# Designing an antibody Fv against an AsnC family regulator

The target was an AsnC family transcriptional regulator from a Chloroflexota bacterium, possibly a single domain of the protein. The site spanned the end of a helix, the loop after it and a beta strand, along with a neighbouring strand and loops.

Target sequence: MRGYVLVGTDVGAARGVTKGLERIETEHCKILSVDTVTGQYDVIVQLEAASLDELGRAITEDVATINGVVSTLTCLVVNLS

Starting Fv: VH: QVQLVQSGAEVKKPGSSVKVSCKASGGSLSSGRISWVRQAPGQGLEWMGWISANSGNTNYAQKFQGRVIITADESSNTAYMELNSLKSEDTAVYYCAKEQFDFPGLGTFTPTGAFDIWGQGTMVTVSS VL: DIVLTQTPLSLPVSLGDQASISCRSSQSLLNRFGNTLLHWYLQKPGQSPKLLIYKVSNRASGVPDRFSGSGSGTDFTLKISRVEAEDLGVYFCSQGLSSPITTFGAGTKLELK

Modelled complex:
């Protein structure tokens, strides 16, 4: 499954969080892209995981534990055709 | 049910170092951040720093910067806190604690900075 | 640093009393995602602290409903509707807003008269 994780950071932490996300090496997912963005969230991560359980592990173990992360929101890619 | 079990009490001389261990069982050390908090006799709680066991990233309270080293060994599921250049005012119970994530639903995860699992504490006495 | 000021520092009670403990923060604990990161712990004599309330008003697992938290911004209250013997000990507030720094209030000792 493929998804986007919207990452909110502390004030001034977006650069450090982006670097931390780019360095993730984990068995729970494959990181497809990391982009610093404007808006309510500060970084968007596109990732791919084998299952919802693996996605949850990636978020709790690899993403949300990065210094400066204050919130994450996961948006799964769906097909509505 | 994650449990955190700490190493035993220690008596140290001023100027020496102490290294306290914190072993996780019933779950992975990597499933959150591990903090170290100390409590001097009859005093309140003082946060020392935390580690993300997965990445090895750490943050230390300003008061302990340069004296504290927090590490983790994923293979043994154990975190460590080393405090150097001990003084009598470092006499305290040292706790490890695991951070809770809040899951309010709709795909949201929030690190809370709340500690829902605590080790039993390790008394460190610094005296000549 | 965020300073948390607890009042009172000592609260003598009789069993069955209602108890109220205040925690005041030097700055707002509301983050930009709408989370207020104020937490409460109980430390019973000879034990590790135990999480009671997280994010102002959410009871941790296994915590009885006689414990309630309230407040916003900088002013927070922990209430115990009917004090039981197992509730005696020291109550701490803490904040999770300023990662990497976590701070605690000085504690409020709930003790028998």
């Amino acid at each position: 499954m493929r998804g986007y994780v919207l990452v909110g950071t502390d004030v001034g932490a977006a650069r450090g969080v982006t670097k931390g996300l780019e360095r993730i090496e984990t068995e729970h997912c494959k990181i497809l892209s990391v982009d610093t963005v404007t808006g309510q969230y500060d970084v968007i991560v596109q990732l791919e995981a084998a299952s919802l359980d693996e996605l949850g592990r990636a978020i709790t173990e690899d993403v949300a534990t990065i210094n400066g992360v204050v919130s994450t929101l996961t948006c799964l890619v769906v097909n509505l055709s | 049910q994650v449990q955190l079990v700490q190493s035993g009490a220690e008596v140290k001389k001023p100027g020496s170092s102490v290294k306290v261990s914190c072993k996780a069982s019933g779950g992975s050390l990597s499933s959150g951040r591990i903090s170290w908090v100390r409590q001097a006799p009859g005093q309140g709680l003082e946060w020392m720093g935390w580690i993300s066991a997965n990445s090895g990233n750490t943050n230390y309270a300003q008061k302990f910067q340069g004296r504290v080293i927090i590490t983790a060994d994923e293979s043994s599921n154990t975190a460590y806190m080393e405090l150097n250049s001990l003084k009598s005012e470092d006499t305290a119970v040292y706790y490890c604690a695991k951070e809770q994530f809040d899951f309010p639903g709709l795909g949201t995860f929030t690190p809370t900075g709340a500690f829902d699992i605590w080790g039993q504490g390790t008394m460190v006495t610094v005296s000549s | 640093d965020i300073v948390l000021t607890q009042t009172p520092l000592s609260l003598p009670v009789s069993l069955g009393d209602q108890a109220s403990i205040s925690c005041r923060s030097s700055q707002s604990l509301l983050n930009r995602f709408g989370n207020t990161l104020l937490h409460w712990y109980l430390q019973k004599p000879g034990q590790s602290p135990k999480l009671l309330i997280y994010k102002v008003s959410n009871r941790a697992s296994g915590v009885p409903d006689r414990f309630s938290g309230s407040g916003s911004g900088t002013d927070f209250t922990l209430k115990i509707s009917r004090v039981e013997a197992e509730d005696l000990g020291v109550y701490f507030c803490s904040q999770g807003l300023s990662s990497p720094i976590t701070t605690f209030g000085a504690g409020t000792k709930l003790e028998l008269k």

HC and LC mark the binder's heavy and light chains, and residues without either label belong to the target. Numbering is sequential along each chain. All structures and binding changes here were computed, and none was measured.

In the starting model, CDR-H3 lay against Ile59 and Thr60 and paired its backbone with Thr72 and Thr74. CDR-H1 and CDR-H2 covered the stretch from Glu61 to Asn67. In CDR-L1, LC Arg32 formed a salt bridge with Asp42, and LC Phe33 rested on Gly8, Gln40, Tyr41, Val70 and Ser71. Each design was made from the best so far, the incumbent, and compared with it.

## Design 1

HC phenylalanine 109 to tryptophan, together with LC arginine 32 to lysine, was predicted to bind worse and was dropped. HC Phe109 had packed against Ile59 and Thr60, while LC Arg32 had held Asp42 and the Gln40 backbone. The mutant could not be placed reliably, so its contacts offered no explanation. Either the larger ring or the loss of arginine's broad hydrogen-bonding group may have mattered.

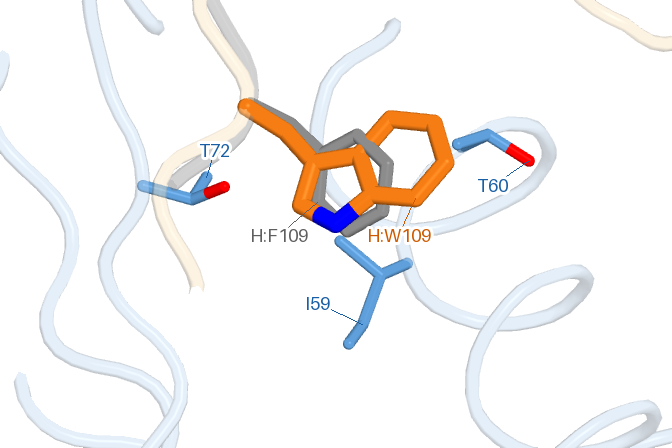
HC phenylalanine 109 to tryptophan beside Ile59, Thr60 and Thr72, with the old side chain gray, the new one orange and target residues blue. In every panel, a dashed line is a polar contact in that particular model; only those that persist from model to model count as bonds in the text.

## Design 2

HC asparagine 54 to serine left predicted affinity about level, and the incumbent stood. Serine kept the hydrogen bond to the Glu61 backbone and packed against that residue, but lost the bond to Asp62. A smaller polar group apparently served as well beside these acids.

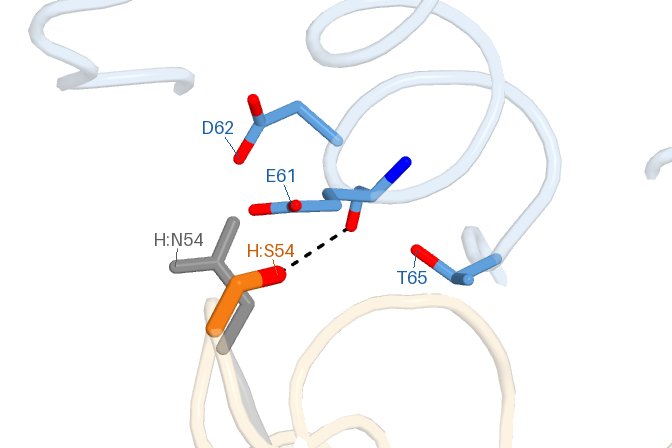
HC asparagine 54 to serine, with Glu61, Asp62 and Thr65.

## Design 3

HC phenylalanine 103 to arginine and HC proline 111 to methionine scored about even with the incumbent and were not kept. Arginine gave up most of the ring's contact with Thr60. Methionine packed on Val70 and bonded to it backbone to backbone, using an amide hydrogen that proline lacks. Nearby, HC Asn57 replaced HC Trp50 against Asn67, and HC Asn54 released Asp62. Gains and losses may have cancelled.

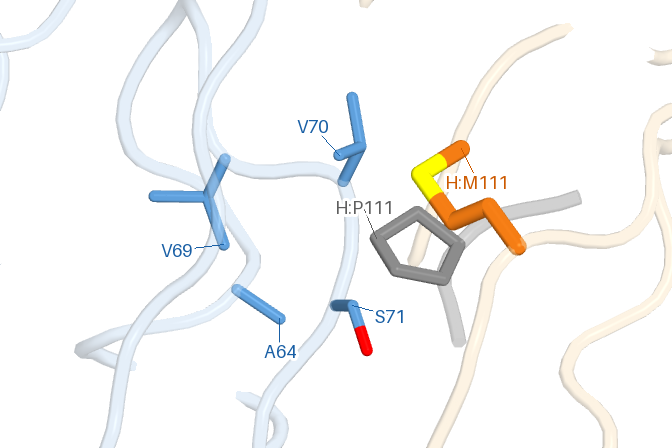
HC proline 111 to methionine, with Ala64, Val69, Val70 and Ser71.

## Design 4

With HC phenylalanine 109 to isoleucine, predicted affinity rose, giving a new incumbent. Isoleucine retained the packing on Ile59 and the backbone pairing with Thr72. It lost the Thr60 contact and some hydrogen bonding to Thr72, and HC Asn54 let go of the Glu61 backbone, so the contacts did not explain the gain. Beta-branched residues favor extended backbones, which may have suited this strand pairing.

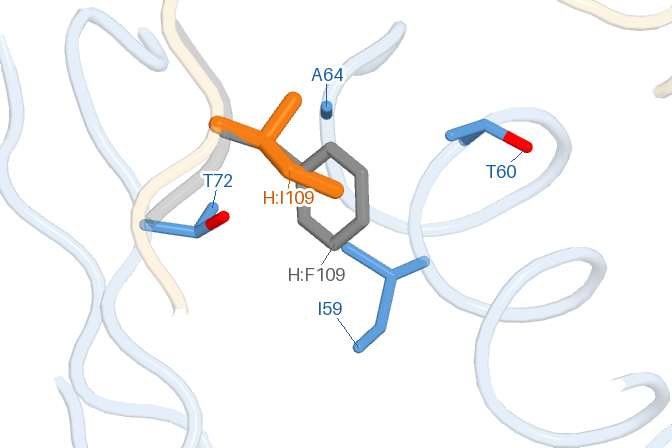
HC phenylalanine 109 to isoleucine, with Ile59, Thr60, Ala64 and Thr72.

## Design 5

HC asparagine 57 to glutamate and HC isoleucine 109 to valine came out ahead in the prediction, and both were carried forward. HC Asn57 had made no lasting contact, whereas the longer glutamate lay against Asn67 and hydrogen-bonded to its backbone. Valine, also beta-branched, preserved the Ile59 and Thr72 contacts, and HC Asn54 regained the Glu61 backbone. Neither mutation was tested alone.

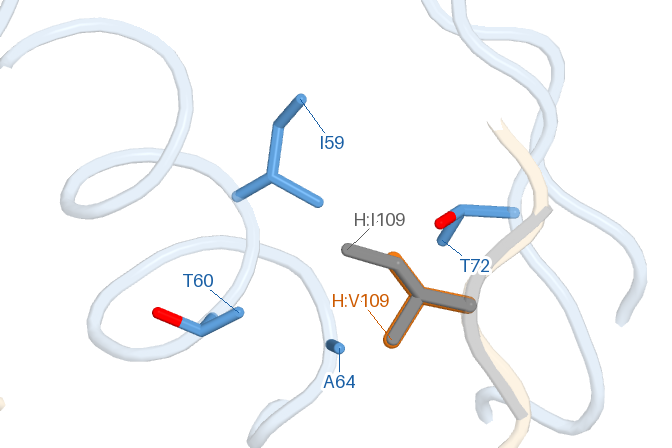
HC isoleucine 109 to valine, with Ile59, Thr60, Ala64 and Thr72.

## Design 6

HC asparagine 54 to proline with HC glutamate 57 to aspartate made little predicted difference, so the incumbent remained. Proline traded hydrogen bonds to Glu61 and Asp62 for packing on Glu61. The shorter aspartate left Asn67 and only grazed Arg23. These CDR-H2 hydrogen bonds therefore seemed dispensable.

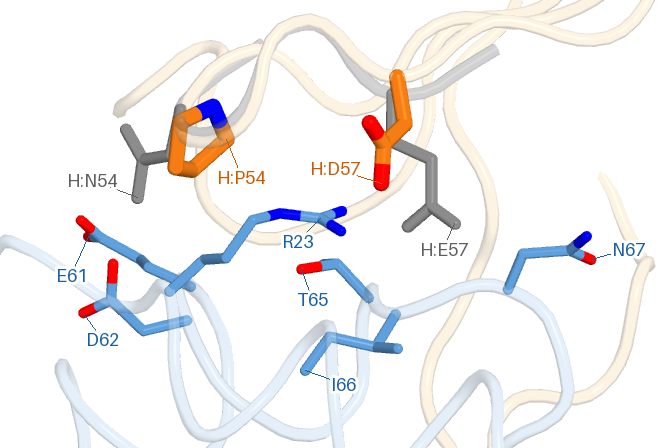
HC asparagine 54 to proline and HC glutamate 57 to aspartate, with Arg23, Glu61, Asp62, Thr65, Ile66 and Asn67.

## Design 7

The modelled interface improved with HC threonine 110 to glutamate and LC proline 100 to serine, and this design became the incumbent. Threonine had only brushed Val70 and Ser71, but glutamate packed on Ser71 and hydrogen-bonded to it, a natural pairing of carboxylate and hydroxyl. LC Ser100 lost the proline's faint contact with Asn67. HC Arg33 also gained bonds to the Thr65 and Ile66 backbones, and the HC Val109 backbone gained one to Thr72. The credit belonged to the pair.

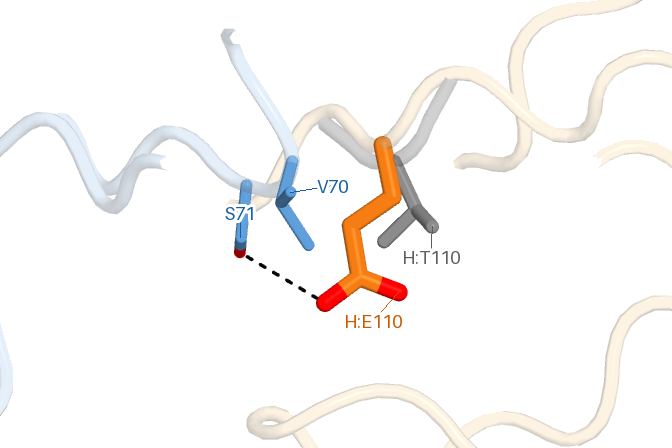
HC threonine 110 to glutamate, with Val70 and Ser71.

## Design 8

HC threonine 108 to glycine, combined with LC arginine 32 to leucine, scored far below the incumbent and was discarded. Arginine had bridged to Asp42 and bonded to the Thr9 and Gln40 backbones. Leucine, with no charge or side-chain donors, merely skimmed Thr9 and Val11. HC residue 108 touched the strand only lightly in either form, and HC Arg33 lost its bonds to Thr65 and Ile66. The missing LC arginine was a plausible cause, though glycine could also have loosened CDR-H3.

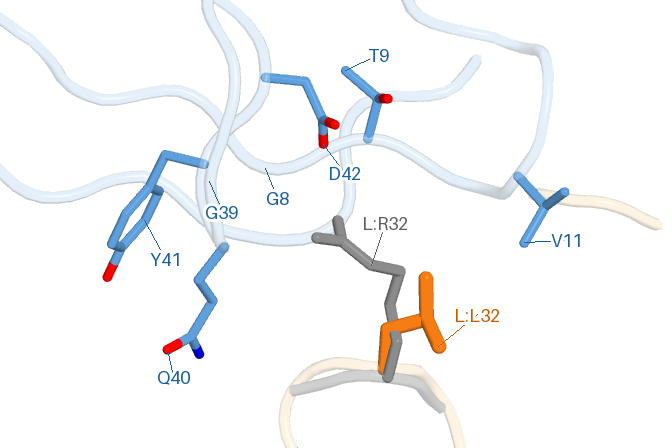
LC arginine 32 to leucine, with Gly8, Thr9, Val11, Gly39, Gln40, Tyr41 and Asp42.

## Design 9

Predicted affinity fell steeply with HC glycine 32 to leucine and LC serine 99 to arginine, and neither was retained. The glycine had sat close to Thr60 and Thr65, yet leucine found no stable contact. LC Ser99 had packed on Asp10 and bonded to it through its own backbone, while arginine bonded to the Val69 backbone instead. HC Arg33 lost its bond to Ile66, and HC Glu57 its bond to Asn67. Added bulk at either position may have shifted the fit.

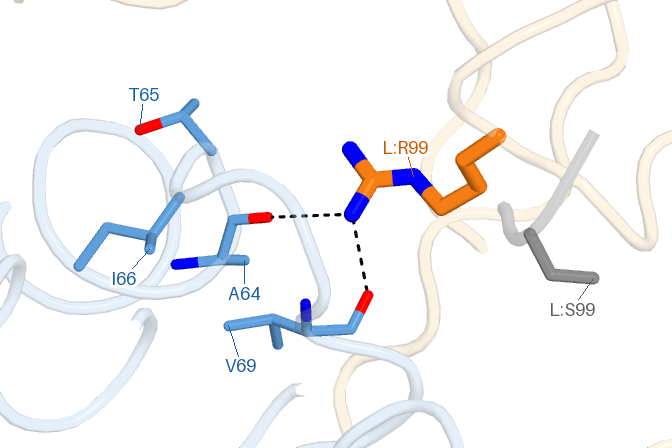
LC serine 99 to arginine, with the old binder laid onto the new pose and Ala64, Thr65, Ile66 and Val69 drawn.

## Design 10

HC glycine 32 to tryptophan and HC serine 52 to isoleucine came out behind in the prediction, leaving the incumbent in place. Tryptophan, like leucine before it, failed to engage the target. Isoleucine replaced a hydrogen bond to Thr65 with packing on Thr65 and Asn67. HC Ser31 took over the Glu61 contact from HC Ser30, while HC Glu57 and HC Glu110 lost their bonds to Asn67 and Ser71. This again suggested, without isolating it, that HC position 32 was unsuited to bulk.

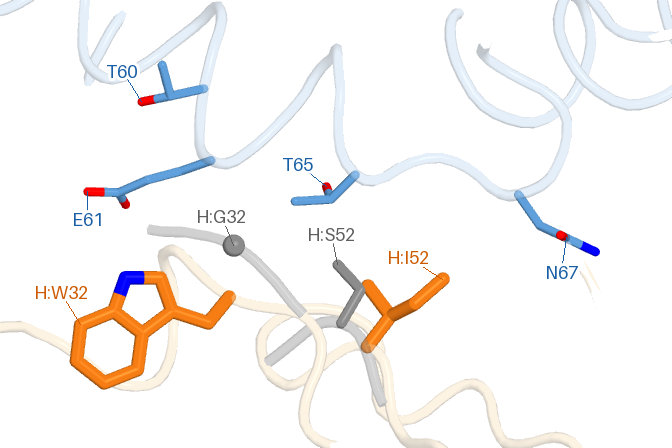
HC serine 52 to isoleucine and HC glycine 32 to tryptophan, with Thr60, Glu61, Thr65 and Asn67.

## Design 11

HC serine 30 to asparagine, HC asparagine 54 to serine and HC phenylalanine 103 to tyrosine were together predicted to bind better, and all entered the incumbent. HC Asn30 still packed on Glu61, and HC Tyr103 on Thr60. HC Ser54 kept the bond to Asp62 but gave up bonding to Glu61. The new feature was a backbone hydrogen bond between HC Gly32 and Thr60, suggesting that CDR-H1 had settled against the helix. No single mutation could be credited.

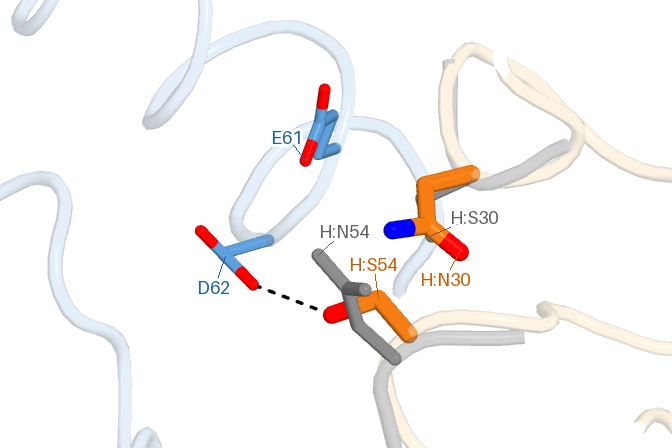
HC asparagine 54 to serine and HC serine 30 to asparagine, with Glu61 and Asp62.

## Design 12

HC arginine 33 to lysine plus HC serine 52 to alanine scored above the incumbent and replaced it. By this stage the arginine was only packing on Thr65, which lysine's aliphatic stem also did. Alanine lost the serine's hydrogen bond to Thr65 and hardly touched it. LC Arg32 gained packing on Val11, but HC Glu57 left Asn67 and HC Tyr103 left Thr60. With contacts mostly lost, the reason for the gain was unclear.

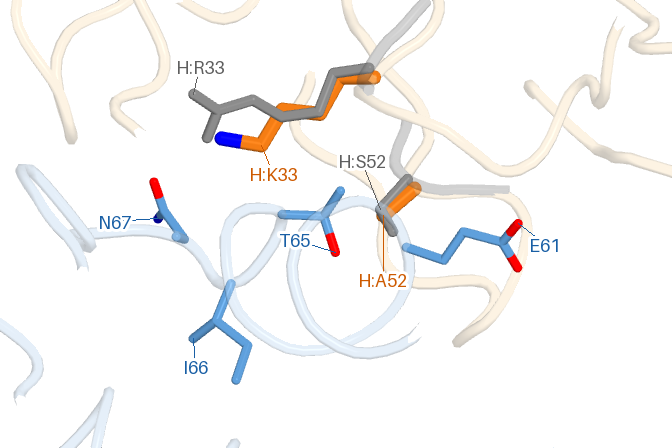
HC arginine 33 to lysine and HC serine 52 to alanine, with Glu61, Thr65, Ile66 and Asn67.

## Design 13

The modelled interface deteriorated sharply with HC phenylalanine 101 to tryptophan, which was set aside. Tryptophan kept the packing on Thr60 and Ala64 and added Thr65, and LC Ser100 gained a bond to Asn67. However, the HC Val109 backbone lost a bond to Thr72, LC Asn31 left Val70, and LC Arg32 left Val11. The larger ring may have pushed the binder out of its seat, at a cost that extra local contact could not repay.

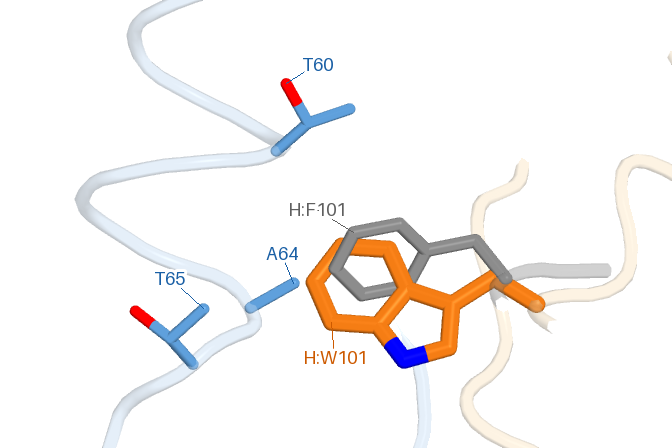
HC phenylalanine 101 to tryptophan, with Thr60, Ala64 and Thr65.

## Design 14

HC asparagine 30 to serine and HC valine 109 to glutamate lowered predicted affinity and were not adopted. Both new residues kept their predecessors' contacts, but HC position 109 now held a charge against hydrophobic Ile59, where shedding water was probably costly. Elsewhere, HC Ser28 bonded to Glu61, HC Glu74 came close to that residue's like charge, and LC Asn31 left Val70.

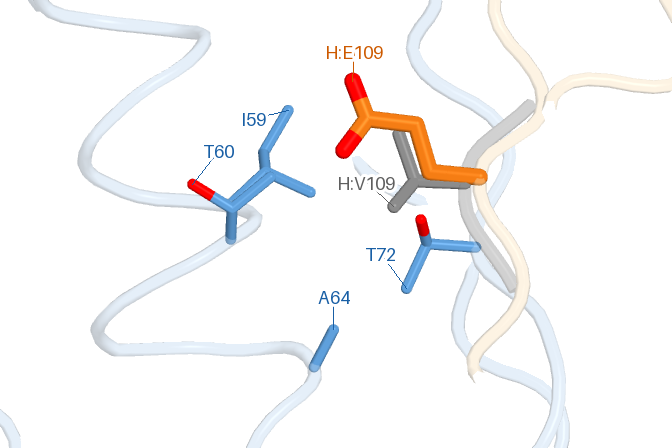
HC valine 109 to glutamate, with Ile59, Thr60, Ala64 and Thr72.

## Design 15

HC phenylalanine 101 to leucine roughly tied with the incumbent in the prediction and did not displace it. Leucine held Thr60 but not Ala64, while LC Ser99 gained packing on Gly68 and LC Asn31 lost Val70. Set beside the tryptophan result, this suggested that the position accepted a smaller hydrophobe more readily than a larger one.

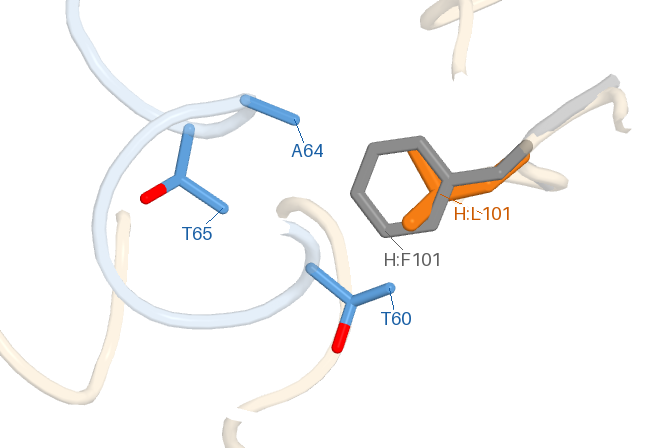
HC phenylalanine 101 to leucine, with Thr60, Ala64 and Thr65.

## Design 16

HC proline 111 to alanine with LC arginine 32 to serine was predicted to bind worse, so the incumbent held. Alanine exchanged proline's packing on Val70 for a backbone hydrogen bond. LC Ser32 bonded to Gln40 through its own backbone but lost Asp42, Thr9 and Val11. HC Glu110 also left Ser71, and HC Val109 lost a bond to Thr72. Either mutation could have contributed.

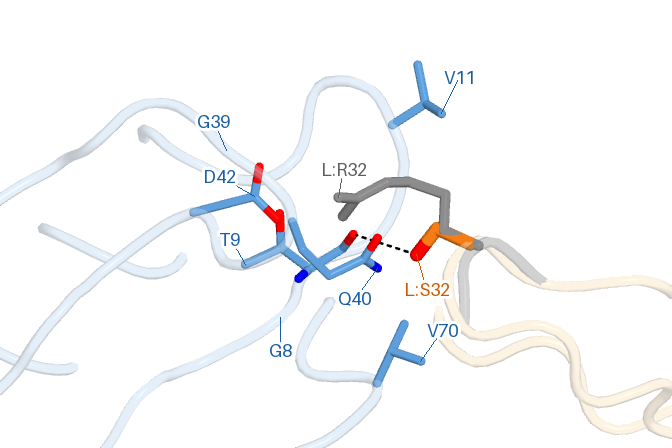
LC arginine 32 to serine, with Gly8, Thr9, Val11, Gly39, Gln40, Asp42 and Val70.

## Design 17

HC asparagine 30 to serine, on its own, left predicted affinity essentially unchanged and was not kept. Serine packed on Glu61 as asparagine had. The HC Ser28 bond and the approach of HC Glu74 to Glu61 both recurred, apparently at no net cost. That pointed to the glutamate at HC position 109 as the liability in design 14.

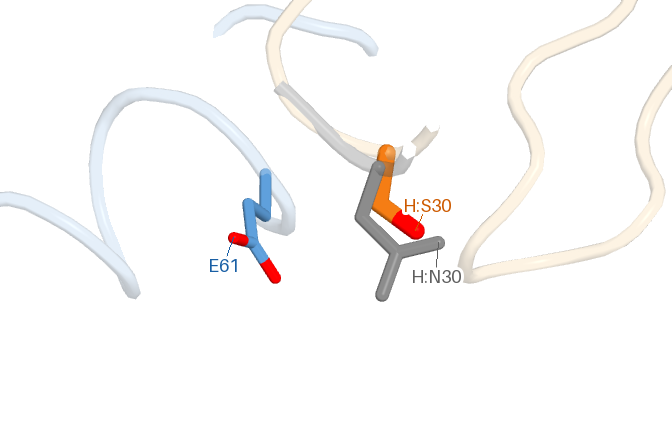
HC asparagine 30 to serine, with Glu61.

## Design 18

HC proline 111 to glutamate came out far behind in the prediction and was rejected. Glutamate made the backbone bond to Val70 but lost the packing there. HC Glu57 regained the Asn67 backbone, while HC Glu110 lost its bond to Ser71, HC Val109 lost one to Thr72, and LC Asn31 left Val70. Methionine and alanine had made the same backbone bond, and only the design with methionine, which also packed on Val70, had held level. Nonpolar contact thus seemed to matter more than that bond, and a second acid next to HC Glu110 may have added repulsion.

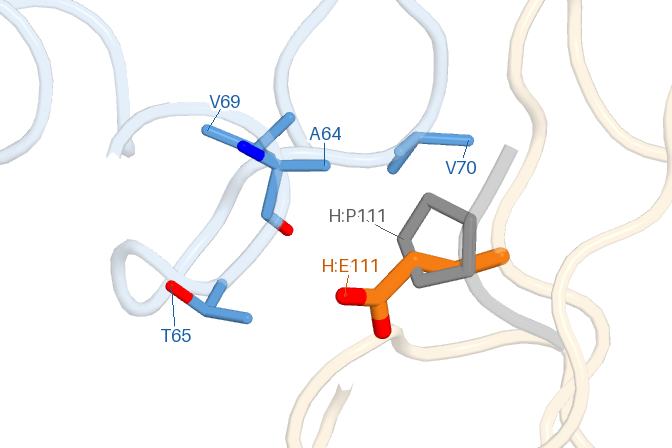
HC proline 111 to glutamate, with Ala64, Thr65, Val69 and Val70.

## The best design

Design 12 was the best overall. It was predicted to bind far better than the starting Fv, and its interface was modelled with confidence. It carried HC Asn30, Lys33, Ala52, Ser54, Glu57, Tyr103, Val109 and Glu110, together with LC Ser100.

Final Fv: VH: QVQLVQSGAEVKKPGSSVKVSCKASGGSLNSGKISWVRQAPGQGLEWMGWIAASSGETNYAQKFQGRVIITADESSNTAYMELNSLKSEDTAVYYCAKEQFDYPGLGTVEPTGAFDIWGQGTMVTVSS VL: DIVLTQTPLSLPVSLGDQASISCRSSQSLLNRFGNTLLHWYLQKPGQSPKLLIYKVSNRASGVPDRFSGSGSGTDFTLKISRVEAEDLGVYFCSQGLSSSITTFGAGTKLELK

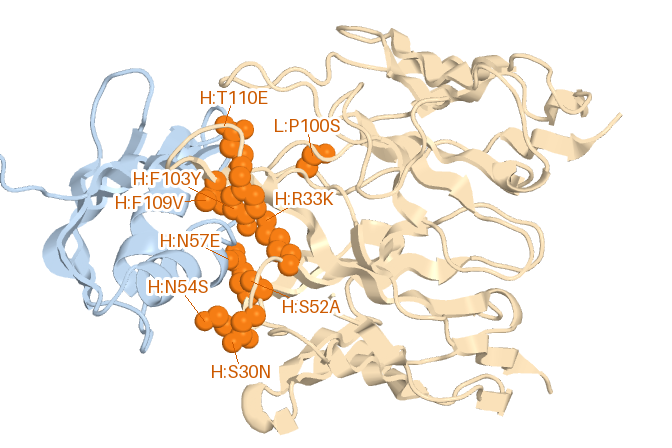
The whole final complex, with the target pale blue, the binder pale orange and side chains that differ from the start as orange spheres.

## What the target wanted

The predictions favored a CDR-H3 laid along the target's strand, with HC Gly107 and HC Val109 pairing with the Thr74 and Thr72 backbones. The preferred side chains were a compact, branched hydrophobe at HC 109 against Ile59, glutamate at HC 110 for Ser71, and a nonpolar residue at HC 111 against Val70. At HC 101, phenylalanine or leucine suited the surface around Thr60.

On the light chain, the predictions favored keeping LC Arg32 for Asp42 and the nearby backbone. Every design that replaced it fell behind, though each carried another mutation. LC Phe33 and HC Trp50 supplied aromatic packing, and LC Ser98 bonded to the Val69 backbone, but none was varied. Glycine was preferred at HC 32, next to Thr60, while HC 30 and HC 54 tolerated substitution. Lysine at HC 33 with alanine at HC 52 suited the region around Thr65.

The clearest things to avoid were tryptophan at HC 101 and glutamate at HC 109 or HC 111. Bulk at HC 32 and arginine at LC 99 were also suspect, on evidence from paired mutations only. Added contacts did not reliably raise predicted affinity, particularly when they came at the expense of the hold on Ser71 and Thr72.